# Mutations in a nanobody designed against a Prevotella DUF3127 domain-containing protein

Target sequence: MEDLENVVFKVKALQPVVKGISQRDGQAWQRRDVVLEAEENVVYPDALVATLHGSMIEKFTLQEGDRLKVSLHYGVRQWQDRWFNDIRIIKFERV

Starting nanobody (VHH): QVQLQESGGGLVQAGGSLRLSCAASGSKISDYVITWYRQAPGKQREWVATMDLDGSTYYASSVEGRFTLSRDNAKNTVYLQMNSLKPEDTAVYYCNLWNGGDDYWGQGTQVTVSS

Co-folded model of the target and the binder:
Amino acid sequence: MEDLENVVFKVKALQPVVKGISQRDGQAWQRRDVVLEAEENVVYPDALVATLHGSMIEKFTLQEGDRLKVSLHYGVRQWQDRWFNDIRIIKFERV
Amino acid sequence: QVQLQESGGGLVQAGGSLRLSCAASGSKISDYVITWYRQAPGKQREWVATMDLDGSTYYASSVEGRFTLSRDNAKNTVYLQMNSLKPEDTAVYYCNLWNGGDDYWGQGTQVTVSS
């Protein structure tokens, strides 16, 4: 979504890194959920959870309070007949 | 100066295959997160696939199982193998290299899938 690429987000929270091994191909994976809060002058700023994957977690470290422009992929995943958002951080620019 | 040259686009019938290439000069592709995007006329740019620094690959659900990323570090080139192509895959495909600071884009290559 190109319109959100111009929004500045603040990193509100970083969840723990979750690691595992894919049953499909045996490759190690890791993910980290990041709570992004839009930097706007309102009582309840827009916010979302987006996920970092793979080696970018340790290579391009984020901290609470970082101000970013983000490129996001907006996906879904299904679990037990329920649908959940699966929003991925593809890349980011520190502001 | 990092420069990117996409190639391999063209016209193909539904069910067919194409292989896109993104050749880089001025830096090693192994130093970058490599991403393919696509943009159809009148549509927003859409993420297609990413190769992480360690070579791990990730795909949008719309292409998973049909598209495969690979790279040849000796040729400094990344490839997107596109199989079982559908008319909705019609778009200009862009290669992007990003290293946490630097952000480089190619000019794009047109893929047209006829029914």

The site spans a helical patch of the target (S55, M56, K59), the adjoining F60, and strands bearing H53, H73, R88, I90, K91 and F92. Both chains are numbered sequentially, without an antibody scheme. All structures and outcomes here come from computation rather than measurement. Each variant is built on and compared with the incumbent, the best design so far.

## Y58A and D103E

With Y58A and D103E, predicted binding drops sharply, and no reliable pose emerges. Binder Y58 in CDR2 rests against target H53 and R88, while D103 in CDR3 forms a salt bridge with target K91. Alanine removes the ring and glutamate lengthens the acid, but their effects cannot be separated.

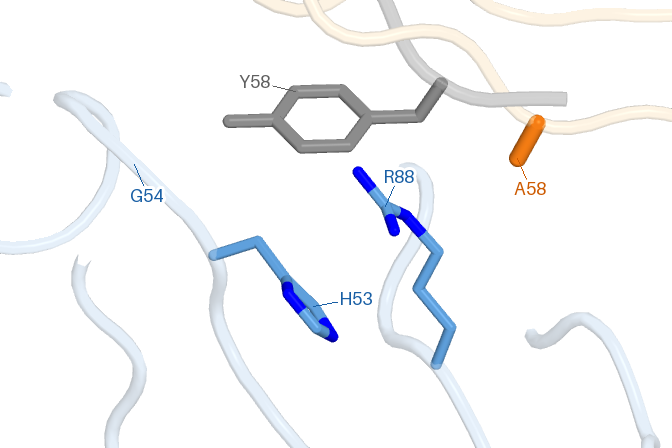
Y58A near target H53, G54 and R88, with the old side chain gray, the new one orange and target residues blue. Each close-up shows one of several predicted models, with close polar atoms joined by dashes; the text goes by what most predictions agree on, which may be fewer bonds.

## L53I

The L53I variant is predicted to bind about as well and is not retained. Either CDR2 side chain lies against target K59 and F60, suggesting that this patch accepts both hydrophobic shapes.

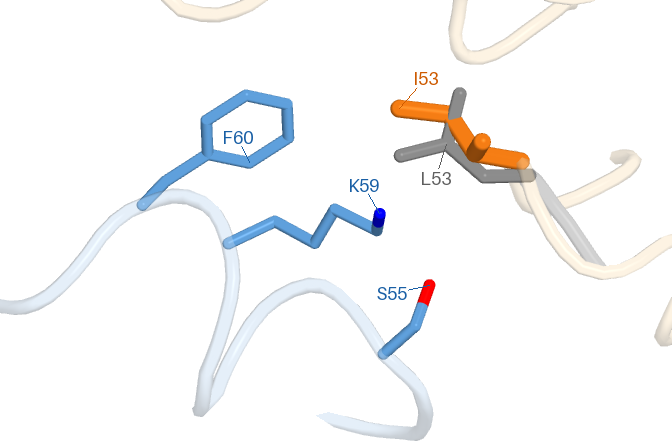
L53I beside target S55, K59 and F60.

## K28T, S56Y and D102T

Together, K28T, S56Y and D102T improve predicted affinity, and all are carried forward. None of the new residues holds a steady target contact, although the old S56 grazes target Q27. The pose shifts: binder W47 leaves target H73, R88 and I90, binder T50 reaches I90, and binder L53 and D54 engage target S55. The benefit may be indirect.

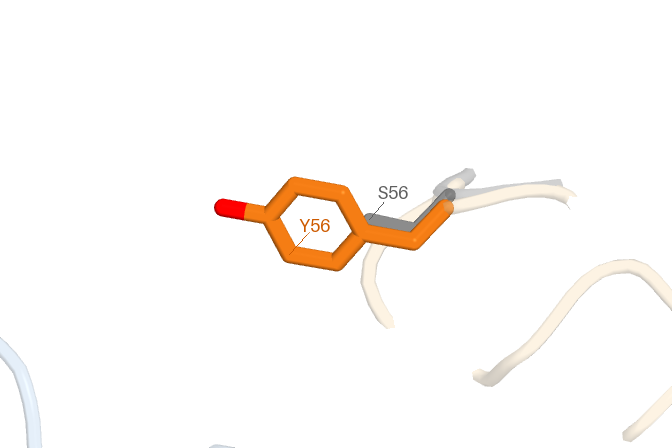
S56Y, with the old binder laid onto the new pose and no target residue close enough to draw.

## V33G, N99S and D103N

The V33G, N99S and D103N variant is expected to lose much affinity and has no dependable pose. Binder V33 in CDR1 skims target F60 and I90, and N99 in CDR3 skims K59 and F60. Both shrink while D103 loses the charge that pairs with target K91, leaving the cause unresolved.

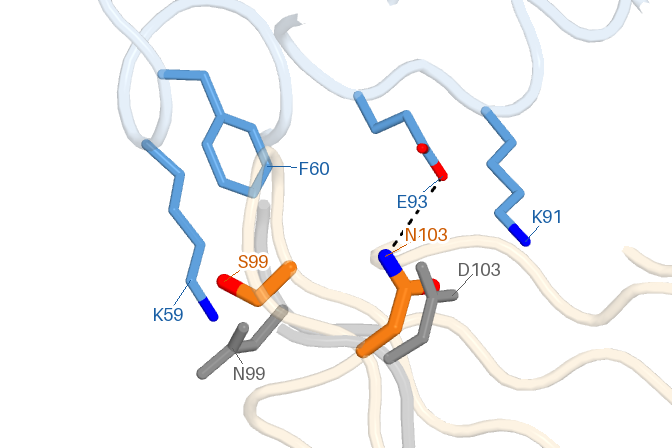
D103N and N99S near target K59, F60, K91 and E93.

## T50Y and G101S

Relative to the incumbent, the variant with T50Y and G101S is predicted to bind better, and both mutations are kept. In CDR2, T50 contacts only target I90, whereas tyrosine also lies against target H73 and hydrogen-bonds to it. Binder framework residues join in: Y37 bonds to target S71 and meets K91, and W47 bonds to the target L72 backbone. Binder Y58 loses target I90, and N96 its bond to K91. Position 101 has no steady contact before or after, so tyrosine is the likelier contributor.

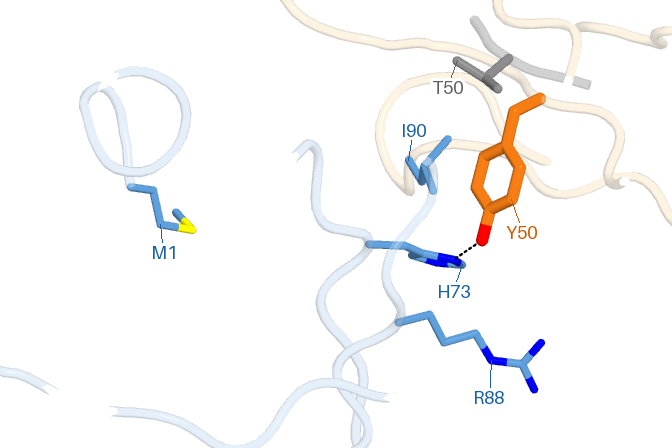
T50Y among target M1, H73, R88 and I90.

## Y50F, Y56R and D103S

Modelled binding falls steeply after Y50F, Y56R and D103S, with no trustworthy pose. The mutations remove the hydroxyl facing target H73, place a positive charge near target D25 and Q27, and give up the salt bridge to target K91. Any could contribute.

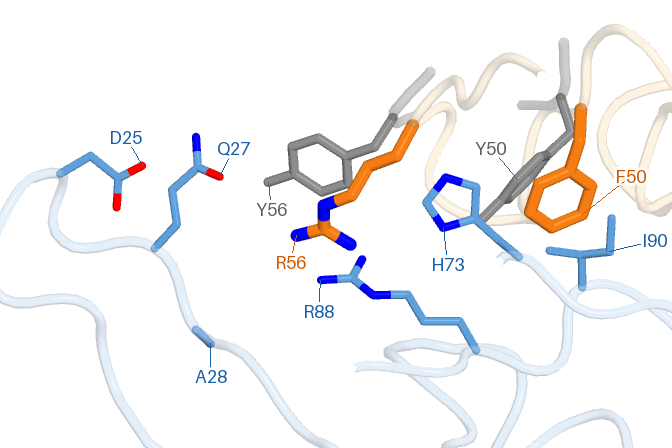
Y50F and Y56R near target D25, Q27, H73, R88 and I90.

## Y56E, N99R and G100R

The Y56E, N99R and G100R variant is predicted to bind far worse and cannot be placed reliably. Binder N99 and G100 lightly touch target F60, and G100 also approaches F92 and R94. Arginines may crowd this partly basic surface, while Y56E separately trades a ring for an acid near target D25.

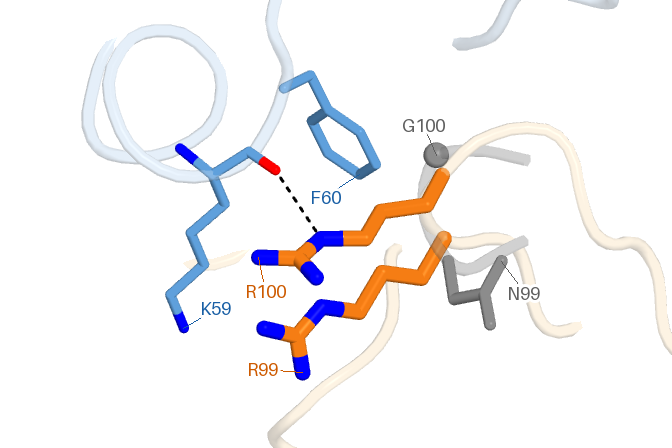
G100R and N99R beside target K59 and F60.

## Y50F, D54Y and G100S

Combining Y50F, D54Y and G100S greatly weakens predicted affinity, leaving the pose uncertain. Binder D54 hydrogen-bonds to the backbone and side chain of target S55, an arrangement a bulky tyrosine is unlikely to reproduce. The simultaneous loss of the Y50 hydroxyl and the flexible G100 prevents attribution.

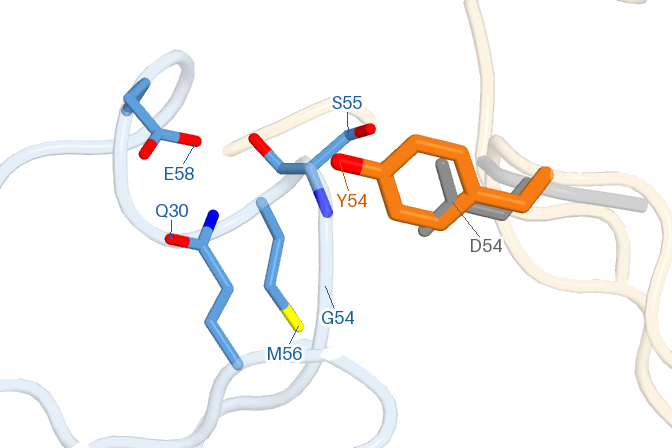
D54Y near target Q30, G54, S55, M56 and E58, with the variant laid onto the earlier pose.

## Y50T, L53P and G100P

The Y50T, L53P and G100P variant is expected to lose considerable affinity and finds no convincing pose. Binder L53 covers target S55, M56, K59 and F60. Prolines could distort CDR2 and CDR3, and threonine probably falls short of target H73.

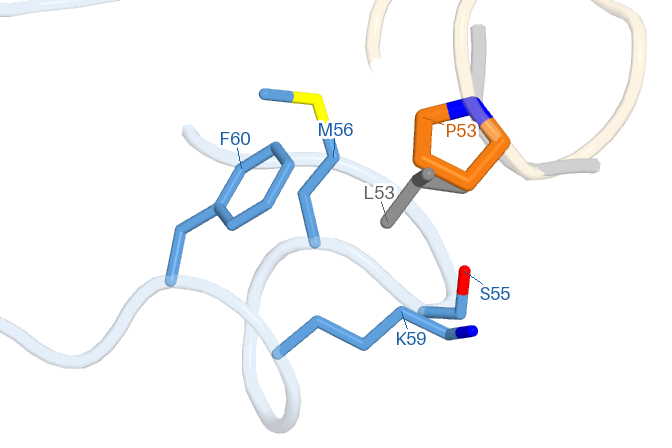
L53P beside target S55, M56, K59 and F60.

## Y56S, W98Q and G100Q

With Y56S, W98Q and G100Q, the nanobody is predicted to bind much worse, and its placement is unreliable. Binder W98 in CDR3 lies against target M56, F60, K91 and F92 and bonds to the F92 backbone. Polar glutamine seems a poor match for this largely hydrophobic patch, though the other mutations may also be responsible.

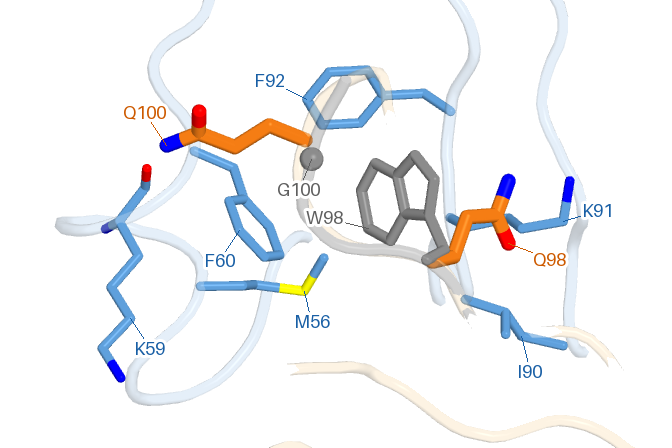
W98Q and G100Q near target M56, F60, K91 and F92, with the variant laid onto the earlier pose.

## D103N

Predicted binding after D103N barely moves, and the incumbent stays. Asparagine replaces the salt bridge to target K91 with a hydrogen bond and removes a like charge near target E93. These effects may offset each other, and the charge appears dispensable in this background.

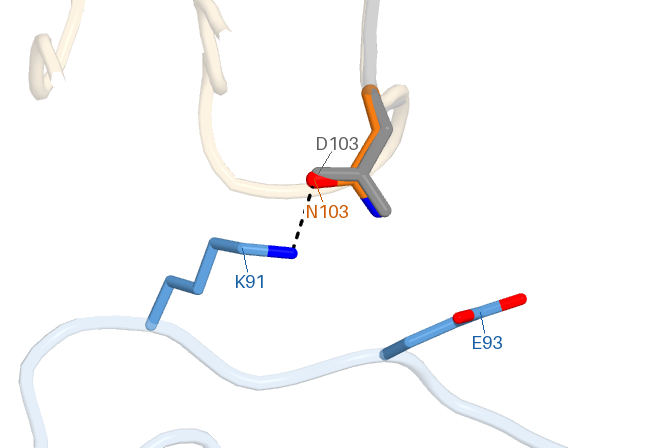
D103N beside target K91 and E93.

## I29V, Y50T and Y56S

The I29V, Y50T and Y56S variant is predicted to bind far worse, without a credible pose. Binder I29 in CDR1 has no lasting target contact. The reversions remove both the ring against target H73 and the one near target D25 and Q27, so either may matter.

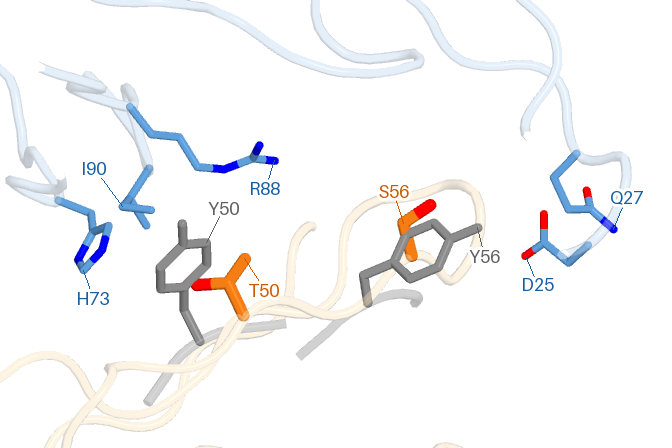
Y50T and Y56S near target D25, Q27, H73, R88 and I90.

## Y50F

Alone, Y50F sharply weakens predicted affinity. Phenylalanine keeps target I90 but loses H73 entirely. Binder Y37 and W47 also lose their bonds to target S71 and L72, and new contacts with target F60, K91 and Q27 do not compensate. The hydroxyl appears to seat the binder against the strands, and its loss could explain the earlier variants containing Y50F.

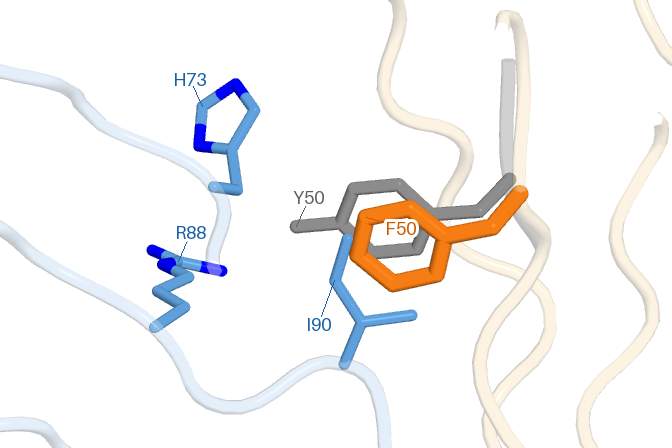
Y50F beside target H73, R88 and I90.

## V33I, Y50W and Y59F

The V33I, Y50W and Y59F variant is expected to lose affinity. Binder I33 gains a firmer contact with target F60, and position 59 still only brushes target H73. Tryptophan retains target I90 but misses H73, and binder Y37 leaves target S71 and K91. A larger ring apparently does not replace the tyrosine, although it is not tested alone.

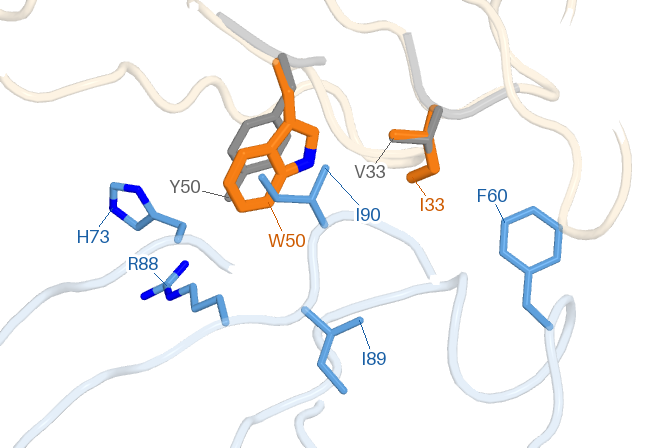
Y50W and V33I near target F60, H73, R88, I89 and I90.

## Y56S

Relative to the incumbent, the Y56S variant is expected to bind far worse, and no reliable pose remains. Binder Y56 only grazes target D25 and Q27, so contacts do not explain the size of the loss. This reversion suggests that S56Y contributed to the earlier gain, and it could account for the combinations containing Y56S.

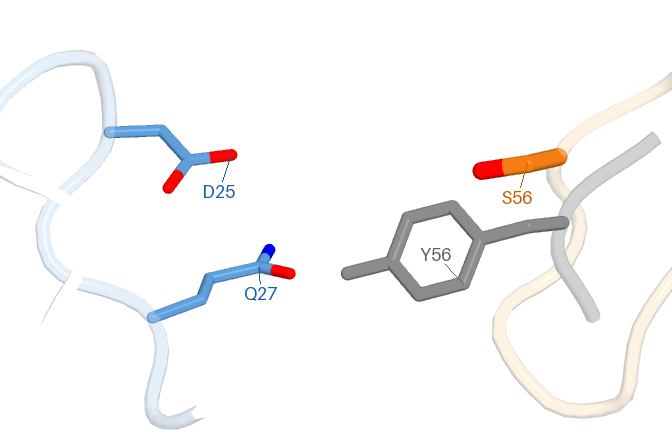
Y56S near target D25 and Q27.

## Y50L and Y58E

Modelled binding declines after Y50L and Y58E, and the pose shifts. Binder Y58 contacts target H73 and bonds to R88; glutamate instead forms a salt bridge with R88 and bonds to target H53, but sits near the like-charged binder D54. Leucine holds only target I90, and the framework bonds to target S71 and L72 disappear. The new polar contacts seemingly cannot offset these losses.

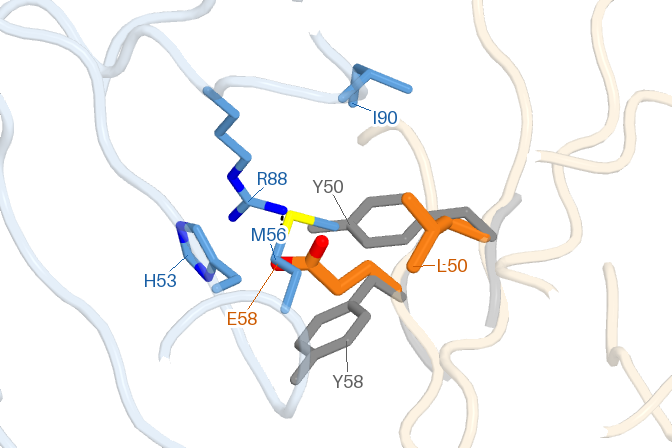
Y50L and Y58E near target H53, M56, R88 and I90, with the old binder laid onto the new pose.

## W98F

The W98F variant is predicted to bind far better and becomes the incumbent. Phenylalanine keeps target F60, K91 and F92 while giving up M56 and the bond to the F92 backbone. Binder V33 now settles on target F60, T35 on I90 and D52 on M56, although L53 leaves F60. The smaller ring may let the surfaces fit more closely.

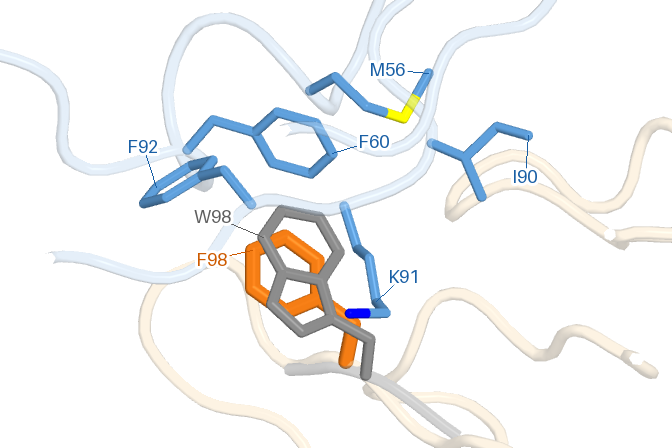
W98F among target M56, F60, I90, K91 and F92.

## The resulting design and the target's preferences

The best design carries K28T, T50Y, S56Y, W98F, G101S and D102T. It has a confidently modelled interface and is predicted to bind far better than the start.

Final sequence: QVQLQESGGGLVQAGGSLRLSCAASGSTISDYVITWYRQAPGKQREWVAYMDLDGYTYYASSVEGRFTLSRDNAKNTVYLQMNSLKPEDTAVYYCNLFNGSTDYWGQGTQVTVSS

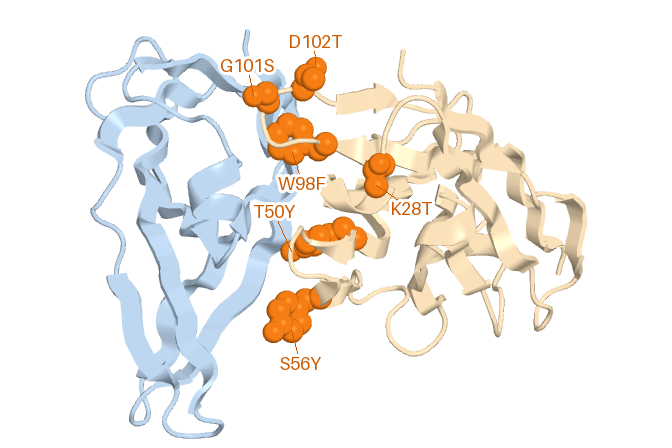
The final complex, with the target pale blue, the binder pale orange and side chains differing from the start as orange spheres.

The predictions favor tyrosine at binder position 50, covering target I90 and bonding to H73, with framework Y37 and W47 engaging the neighboring strand. At binder 98 they favor phenylalanine over tryptophan against target F60, K91 and F92. Tyrosine at binder 56 is preferred to serine, for reasons the contacts leave open.

Binder 53 accepts leucine or isoleucine beside the target helix, and 103 accepts aspartate or asparagine facing target K91, each tested in an earlier background. Binder D54 bonds to target S55, Y58 to R88, and G100 and S101 to T61, though none is tested alone. The predictions argue most clearly against removing the Y50 hydroxyl or shrinking Y56 to serine. Replacing G100, or introducing prolines or arginines into the contacting loops, also fares poorly, but only on evidence from combined mutations.